# A helical minibinder on the surface of GrpE

The surface covered by this binder is a long, mostly helical face of the nucleotide exchange factor GrpE from a Verrucomicrobiales bacterium. It is rich in acidic side chains, interspersed with hydrophobic and basic ones. The binder, 94 residues long, lays two helices against it.

Target sequence: METTDKISQMRAHLEQFKEMQHRAKIRLERLAELSMEIEDKLREKDFADRVSELFGIAANFEEKIDNLIFDYEIERNRIQNEGA

Starting binder sequence: DEDEDEDEDEEYRRRRRRHIRRRIREYLRILAVLFPAFLFRVGELLEAIAEGGESEEEVEERVERIERLVRRYRRLAAKLLKKIRKLLEELAEA

Co-folded model of the target and the binder:
């Protein structure tokens, strides 16, 4: 695979990762709102607890994809500089 | 060679510090969205109590709902604050 093709594919992957990260941040907000709504309006504490667990999972996902994006950009830059 | 390695290390550390600060701001923005939603729900319950006309038992039920919302919000906020704390520790070391 040509270095230019690899860098191009890595940029495309980064766009996908960044979109996933953006959606994960929105999901955090919605899960928190749902957790509070389910507990208070529906009085379903156990389901509200499960939604709060999903909030925690989504927060961990967002953190991990952020780390991936950061490392992936560094690796792409390293490959690009070697090709120069 | 030594100068180039030092420059790359310095650039990596600067980039990492900027990134950590951005992340902290992002978590703070999410917390800023969560807090008004929490306050609105508590405010509705407090207004209902203040209007009066409810039995002691009905008022106590609304107080219990407020207490549950406070605990729920604390748990949600704590998950984000834990990540902020970790980032602050990383920033101090960077």
């Amino acid at each position: 695979m040509e270095t230019t093709d690899k860098i191009s594919q890595m940029r495309a992957h980064l766009e996908q990762f960044k979109e996933m990260q953006h959606r994960a941040k929105i999901r955090l907000e919605r899960l928190a709102e749902l957790s509070m709504e389910i507990e208070d309006k529906l009085r379903e504490k156990d389901f509200a607890d499960r939604v709060s667990e999903l909030f925690g999972i989504a927060a961990n996902f967002e953190e991990k994809i952020d780390n991936l994006i950061f490392d992936y950009e560094i690796e792409r830059n390293r490959i690009q500089n070697e090709g120069a | 060679d030594e100068d180039e390695d030092e420059d790359e290390d310095e650039e990596y550390r600067r980039r990492r510090r900027r990134h950590i600060r951005r992340r902290i701001r992002e978590y703070l923005r999410i917390l800023a969205v969560l807090f008004p939603a929490f306050l609105f729900r508590v405010g509705e319950l407090l207004e209902a109590i203040a209007e009066g006309g409810e039995s002691e038992e009905e008022v106590e039920e609304r107080v219990e709902r407020i207490e549950r919302l406070v605990r729920r919000y604390r748990r949600l906020a704590a998950k984000l604050l834990k990540k902020i704390r970790k980032l602050l520790e990383e920033l101090a070391e960077a």

Every structure and binding outcome here is computed, with nothing measured. A script chooses the changes, and each mutant is built from and compared with the template, meaning the best design so far. Changed residues always belong to the binder.

## The middle of the interface and its borders

The first mutant is Glu26→Asp/Leu76→Lys. Glu26, in the first helix, forms a salt bridge with target Lys25 and lies near target Glu62. Leu76, in the second helix, rests on the target's Ala32, Ser52 and Phe55. Judged against the template, the pair confers greatly diminished predicted binding. No reliable pose emerges. Lysine would bring charge into a largely nonpolar patch, and the shorter aspartate might fall short of Lys25, so either could be responsible.

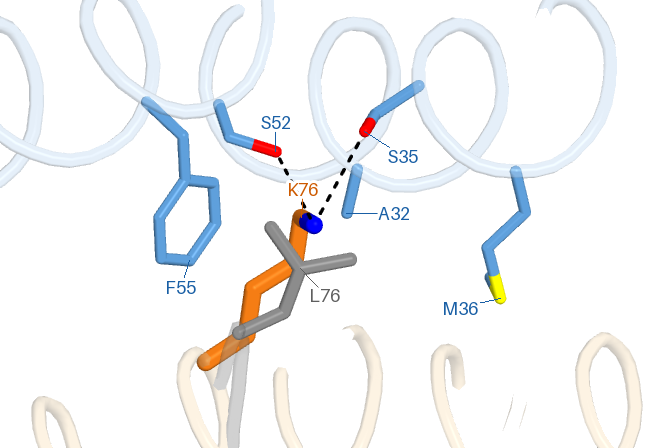
Leu76→Lys beside target Ala32, Ser52 and Phe55, with the old side chain in gray, the new one in orange and target residues in blue. Each close-up shows one of several predicted models, with close polar atoms joined by dashes; some don't hold up in repeat predictions, and the text doesn't count them.

Arg72→Tyr/Lys83→Glu alters the second helix. Arg72 forms salt bridges with target Glu39 and Asp49, hydrogen bonds to Ser52 and the Ala48 backbone, and lies along Met36. Lys83 touches target Ala59, hydrogen bonds to Asn60 and pairs with Glu63. Predicted binding deteriorates sharply, and the binder cannot be placed with confidence. A bulky ring may fit poorly in the polar site of Arg72, while a glutamate at 83 would probably repel Glu63.

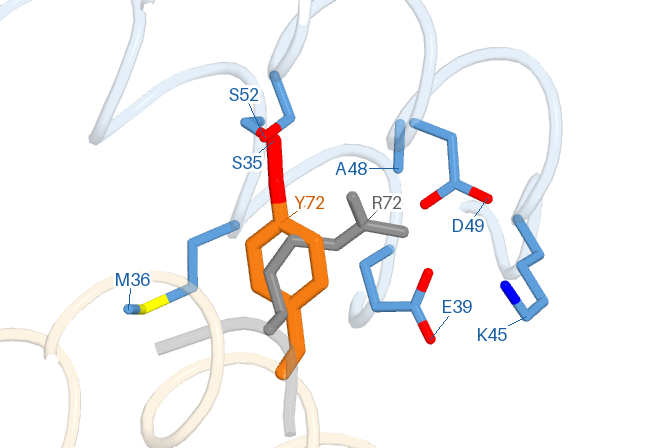
Arg72→Tyr among target Met36, Glu39, Ala48, Asp49 and Ser52.

Leu45→Met changes a first-helix residue that only grazes target Asp40. The complex is predicted to form as readily as before, and the template stays. Methionine makes the same marginal contact, presumably because neither nonpolar side chain has much to offer a carboxylate.

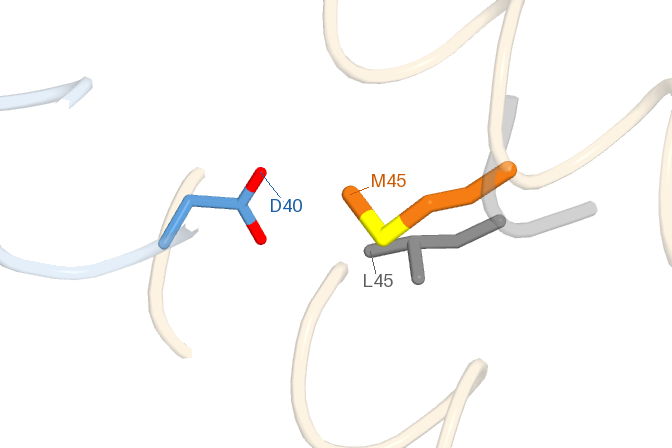
Leu45→Met near target Asp40.

Leu34→Lys/Leu76→Ile involves both helices. Both leucines lean on target Ala32, and Leu76 also meets Ser52 and Phe55. In terms of predicted binding, the mutant is inferior to the template. Lys34 lies against target Glu29 instead of Ala32, which the binder's Phe35 now touches. Ile76 keeps Ala32 and Phe55 but loses Ser52. Looser packing around this patch is a plausible cause, though the two changes cannot be separated.

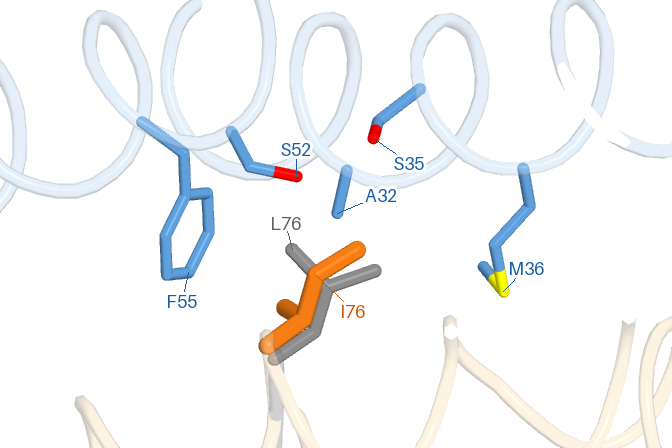
Leu76→Ile with target Ala32, Ser52 and Phe55.

Arg41→Asn/Leu76→Ile combines the same isoleucine with a change in the first helix, where Arg41 lies across target Met36 and Glu37, close to the like charge of target Lys41. The modelled binding is greatly diminished, with no dependable pose. Asparagine is probably too short to cover what arginine does. Both mutants carrying Ile76 fare poorly, which casts suspicion on it, but it is never tested alone.

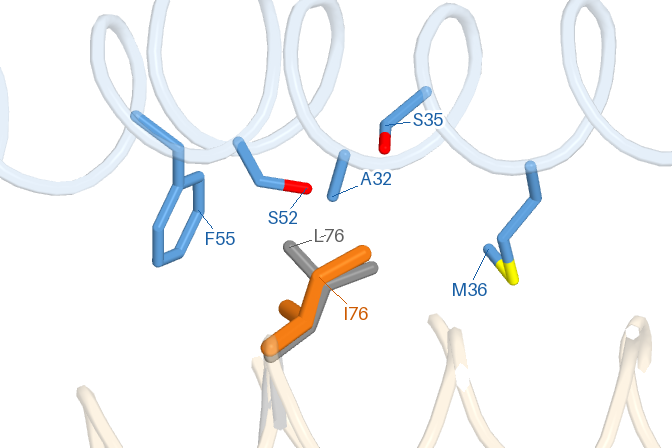
Leu76→Ile in the site lined by target Ala32, Ser35, Met36, Ser52 and Phe55.

Leu76→Gly/Leu80→Met replaces the leucines on successive helical turns that share target Phe55. Predicted binding deteriorates, and the pose is too uncertain for contacts to be read. Glycine removes the side chain and tends to destabilize helices, making it the likelier cause, although methionine may contribute.

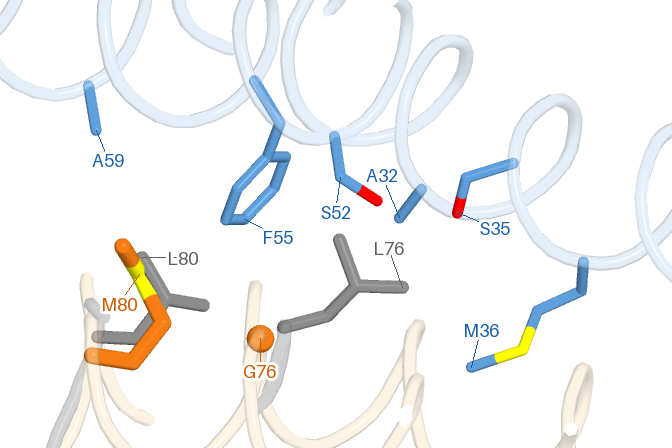
Leu76→Gly and Leu80→Met facing target Ala32, Ser52, Phe55 and Ala59.

## The charged flanks

Arg23→Gln changes a first-helix residue that forms salt bridges with target Glu62 and Asp66 but also sits near target Lys25. The complex is predicted to form more readily, and this mutant becomes the template. Gln23 hydrogen bonds to Glu62 and still lies against Asp66. The binder's His19, Glu26 and Tyr27 gain packing on target Asp66, Lys25 and Glu62, respectively. A smaller, neutral side chain probably relieves repulsion from Lys25 and lets the helix settle, which would explain how giving up salt bridges can pay.

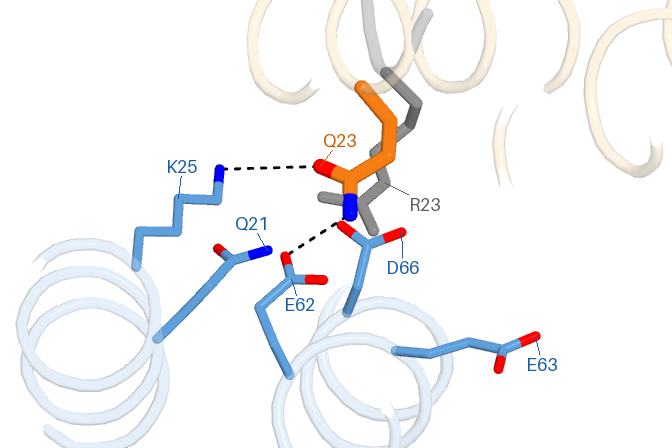
Arg23→Gln among target Lys25, Glu62 and Asp66.

Glu61→Asp/Arg68→Lys alters second-helix residues near target Arg43. Glu61 forms a salt bridge with it, whereas Arg68 brings a like charge close. The pair makes the binder superior to the template in predicted binding, and both changes are carried forward. Asp61 keeps the salt bridge, while Lys68 no longer approaches Arg43 and just brushes target Glu39. Reduced repulsion is a reasonable explanation, though neither change is isolated.

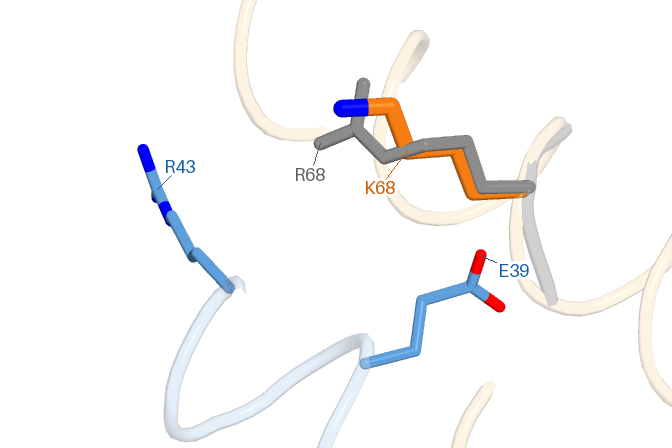
Arg68→Lys near target Glu39 and Arg43.

Arg29→Tyr/Arg65→Tyr replaces an arginine in each helix. Arg29 pairs with target Glu29, and Arg65 pairs with target Asp40 while lying near Arg43. Judged against the template, the pair confers much weaker predicted binding. Tyr29 hardly reaches Glu29. Tyr65 hydrogen bonds to Asp40 and packs against it and Arg43, while the binder's Leu69 loses its contact with Asp40. The new interactions, including a salt bridge from the binder's Arg41 to Asp40, apparently do not make up for those lost.

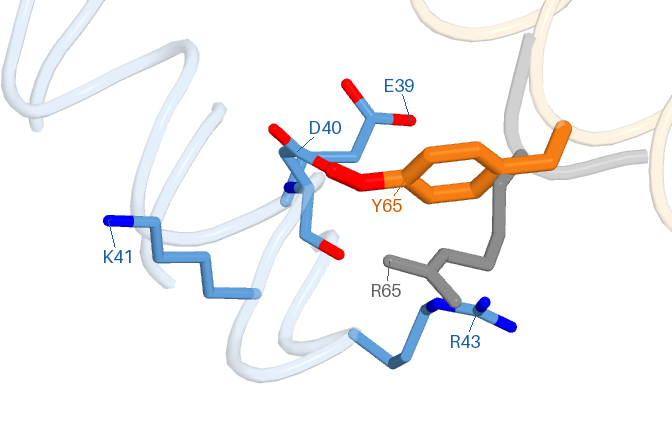
Arg65→Tyr beside target Asp40 and Arg43.

## Along the first helix

Leu34→Ile changes only the branching of a side chain that rests on target Ala32. Predicted binding improves, and Ile34 joins the template. It keeps Ala32 and also reaches target Phe55, while the binder's Ile30 gains contact with target Leu28. Together with the earlier lysine mutant, this suggests that the position suits a nonpolar residue, with shape deciding how well it fills the patch.

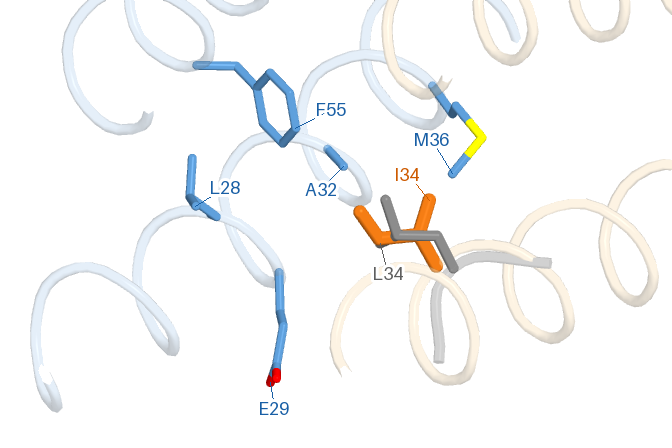
Leu34→Ile with target Leu28, Ala32 and Phe55.

Glu26→Tyr replaces the residue that now both packs against target Lys25 and forms a salt bridge with it. The complex is predicted to form far less readily. Tyrosine touches Lys25 and Glu62 but cannot supply the charge pair. The binder's His19 and Gln23 also lose their packing on target Asp66, and Ile30 loses its packing on Lys25. Lost charge and added bulk probably both matter. The earlier aspartate mutant hints that reach counts too, although it also carries Lys76.

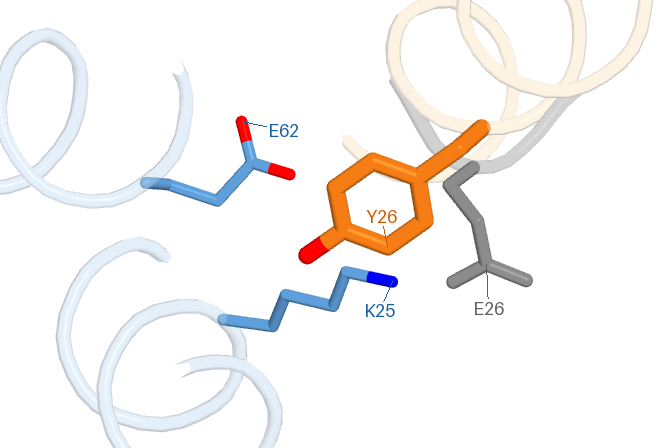
Glu26→Tyr between target Lys25 and Glu62.

Glu11→Thr/Leu45→His combines a position lacking any steady target contact with the leucine that skims target Asp40. In the prediction, the mutant binds better than the template and replaces it. Thr11 still makes no lasting contact, but His45 hydrogen bonds to Asp40. The binder's Arg65 gains a hydrogen bond to the Asp40 backbone and packing on target Arg43. Histidine offers a donor that leucine and methionine lack, so it is the more likely source of the gain, though a contribution from Thr11 cannot be excluded.

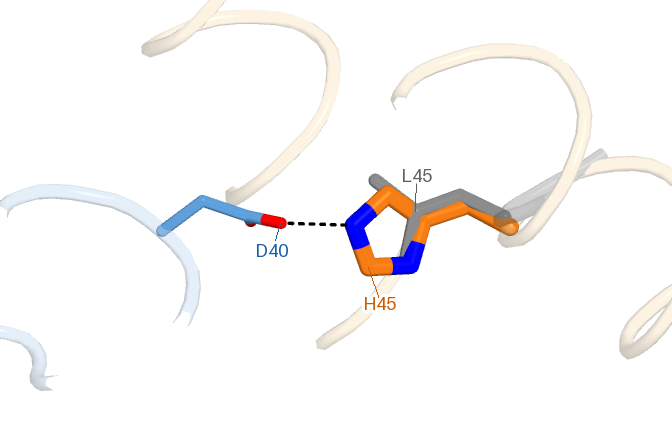
Leu45→His next to target Asp40.

## The ends of the binder and the face around Phe55

Asp1→Asn removes a negative charge from the binder's first residue, which has no persistent contact with the target. It confers no appreciable change in predicted binding and is not kept. Asparagine is equally detached, so the charge here probably matters little.

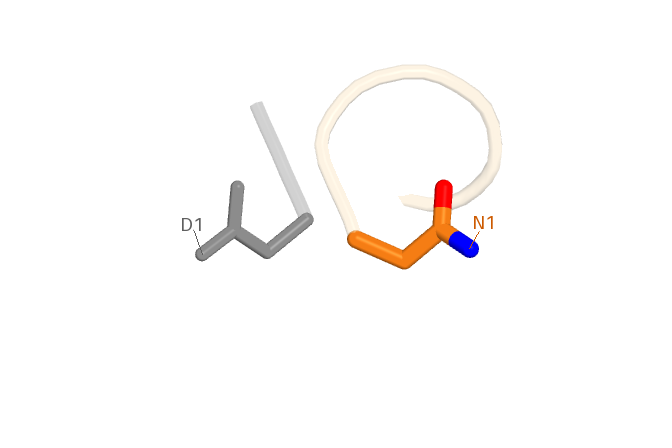
Asp1→Asn, with no target residue near enough to be drawn.

Arg16→Lys alters a first-helix residue lying against target Phe70. Predicted binding remains comparable, and the template keeps its arginine. Lysine covers the same ring, suggesting that either long, basic side chain can serve.

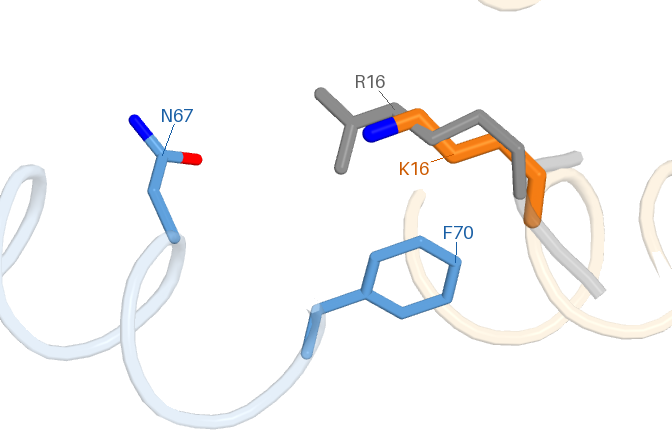
Arg16→Lys near target Asn67 and Phe70.

Lys83→Met removes the amino group that hydrogen bonds to target Asn60 and pairs with Glu63, on a side chain that also packs against Ala59 and Glu63. The complex is predicted to form about as readily, and the change is not adopted. Methionine retains only Ala59. Elsewhere in the binder, Lys79 shifts from target Gly56 to Ala59, Leu76 loses target Ser52, and Gln23 gains hydrogen bonds to target Lys25 and Asp66. The salt bridge thus appears dispensable, perhaps because these adjustments compensate, although a reversed charge could still be harmful.

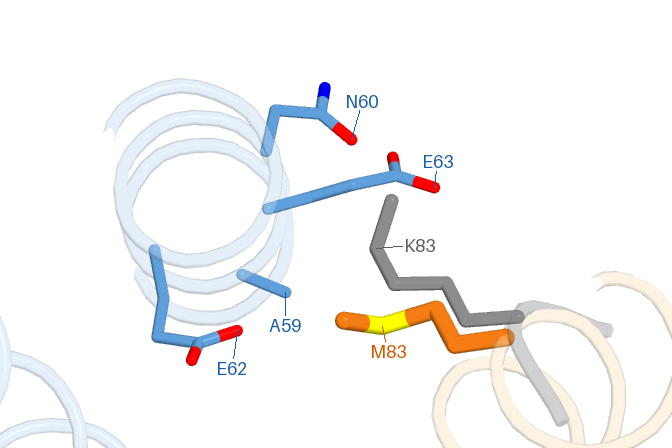
Lys83→Met beside target Ala59, Asn60 and Glu63.

Leu76→Phe/Lys83→Met repeats that change and enlarges the residue resting on target Ala32, Ser52 and Phe55. Predicted binding is on par with the template, which stays. Phe76 preserves the leucine's contacts and adds target Ser35, while Met83 touches Ala59 and Glu63. Since Met83 alone is neutral, the site seems to accept an aromatic ring without rewarding it. Leucine and phenylalanine both branch farther from the backbone than isoleucine, which may suit this position.

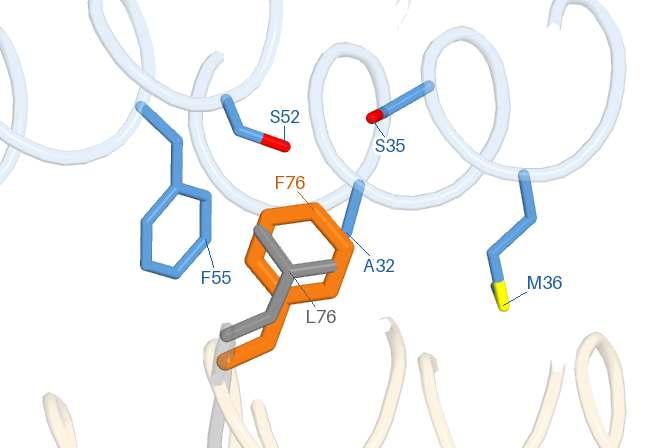
Leu76→Phe against target Ala32, Ser35, Ser52 and Phe55.

Glu2→Asn/Arg15→Leu changes the early part of the first helix. Glu2 has no steady partner, and Arg15 in this template only brushes target Phe70, Ile74 and Asn77. The pair confers no real change in modelled binding and is left behind. Asn2 stays clear of the target, and Leu15 merely grazes Phe70 and Ile74, probably too lightly to profit from its hydrophobicity.

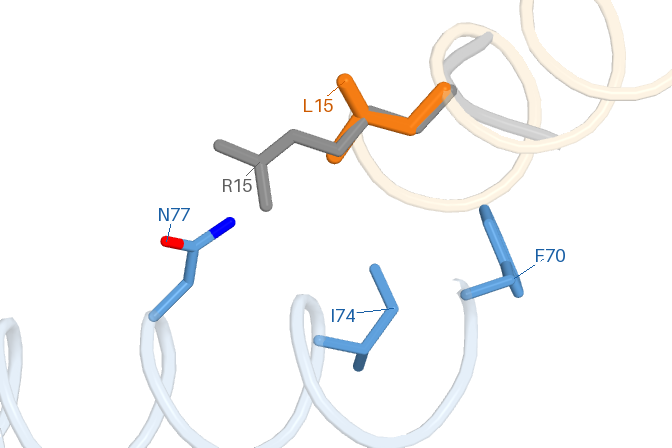
Arg15→Leu near target Phe70, Ile74 and Asn77.

## The surfaces around Leu28 and Glu39

Ile30→Met changes a first-helix residue packed against target Lys25 and Leu28. Predicted binding deteriorates severely, and no trustworthy pose remains to show why. Both residues are hydrophobic, so shape is the likely issue: the compact, branched isoleucine may fit where a longer, flexible methionine does not.

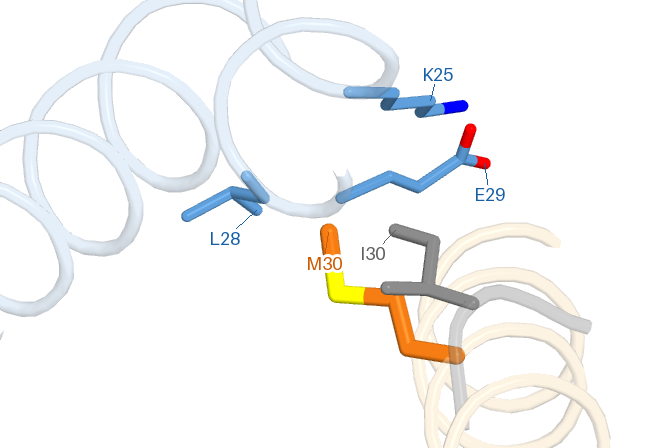
Ile30→Met, laid onto the template's pose, with target Lys25, Leu28 and Glu29.

Arg72→Gln/Lys83→Met removes two positive charges from the second helix. Arg72 pairs with target Glu39 and Asp49, hydrogen bonds to Ser35, Ser52 and the Ala48 backbone, and covers Met36. Lys83 engages target Ala59, Asn60 and Glu63. The complex is predicted to form as readily as with the template, which is retained. Gln72 hydrogen bonds to Ser35, Glu39, Asp49 and Ser52 and no longer sets a like charge near target Lys45, while Met83 rests on Ala59. Because Met83 alone is neutral, glutamine appears to be an adequate substitute. The site may need flexible hydrogen bond donors more than charge, a role the earlier tyrosine would be less able to fill.

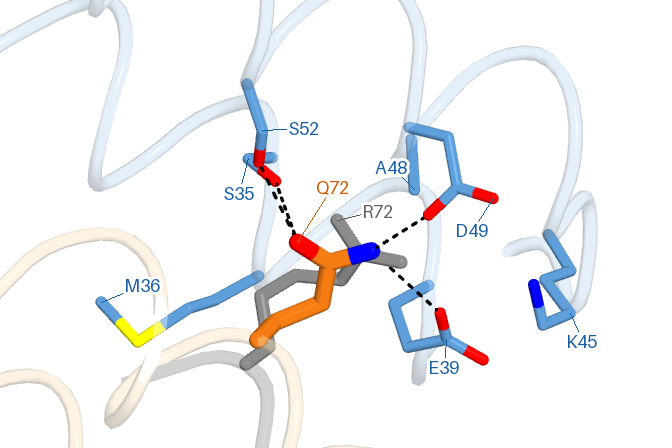
Arg72→Gln among target Ser35, Glu39, Lys45, Asp49 and Ser52.

## The complex as a whole

The best design carries Glu11→Thr/Arg23→Gln/Leu34→Ile/Leu45→His/Glu61→Asp/Arg68→Lys. Its interface is modelled with confidence, and its predicted binding is far better than that of the starting binder.

Final binder sequence: DEDEDEDEDETYRRRRRRHIRRQIREYLRILAVIFPAFLFRVGEHLEAIAEGGESEEEVEDRVERIEKLVRRYRRLAAKLLKKIRKLLEELAEA

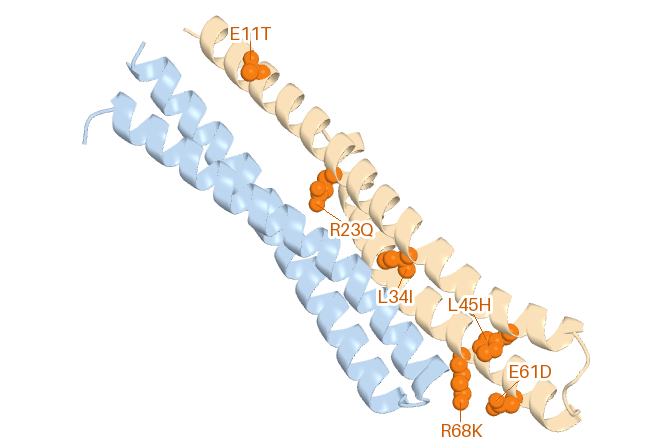
The whole final complex, with the target in pale blue, the binder in pale orange and the side chains that differ from the start as orange spheres.

## What this target asks of a binder

The predictions favor a well-fitted nonpolar center over the target's Leu28, Ala32 and Phe55. The binder supplies it with isoleucine at 30 and 34 and leucine at 76 and 80, with phenylalanine tolerated at 76. Methionine at 30 is strongly disfavored. Lysine at 34 and lysine, glycine or isoleucine at 76 are best avoided, although that evidence comes from paired changes.

Around this center, the predictions favor polar residues matched to their immediate neighbors. The binder's Glu26 suits target Lys25, and neutral Gln23 suits the spot where that lysine adjoins Glu62 and Asp66. Paired changes support His45 opposite target Asp40, and Asp61 with Lys68 near target Arg43. They also argue for keeping the binder's arginines at 29, 41 and 65, which face target Glu29, Glu37 and Asp40. Position 72 accepts arginine or glutamine, and 83 accepts lysine or methionine, while the mutant with glutamate at 83 fares poorly.

The changes tried at binder positions 1, 2, 15 and 16 make little predicted difference. The broader cautions are to avoid crowding the target's basic residues with positive charge, and to be wary of replacing charged interface residues with tyrosine, since every mutant that does so is predicted to bind far more weakly.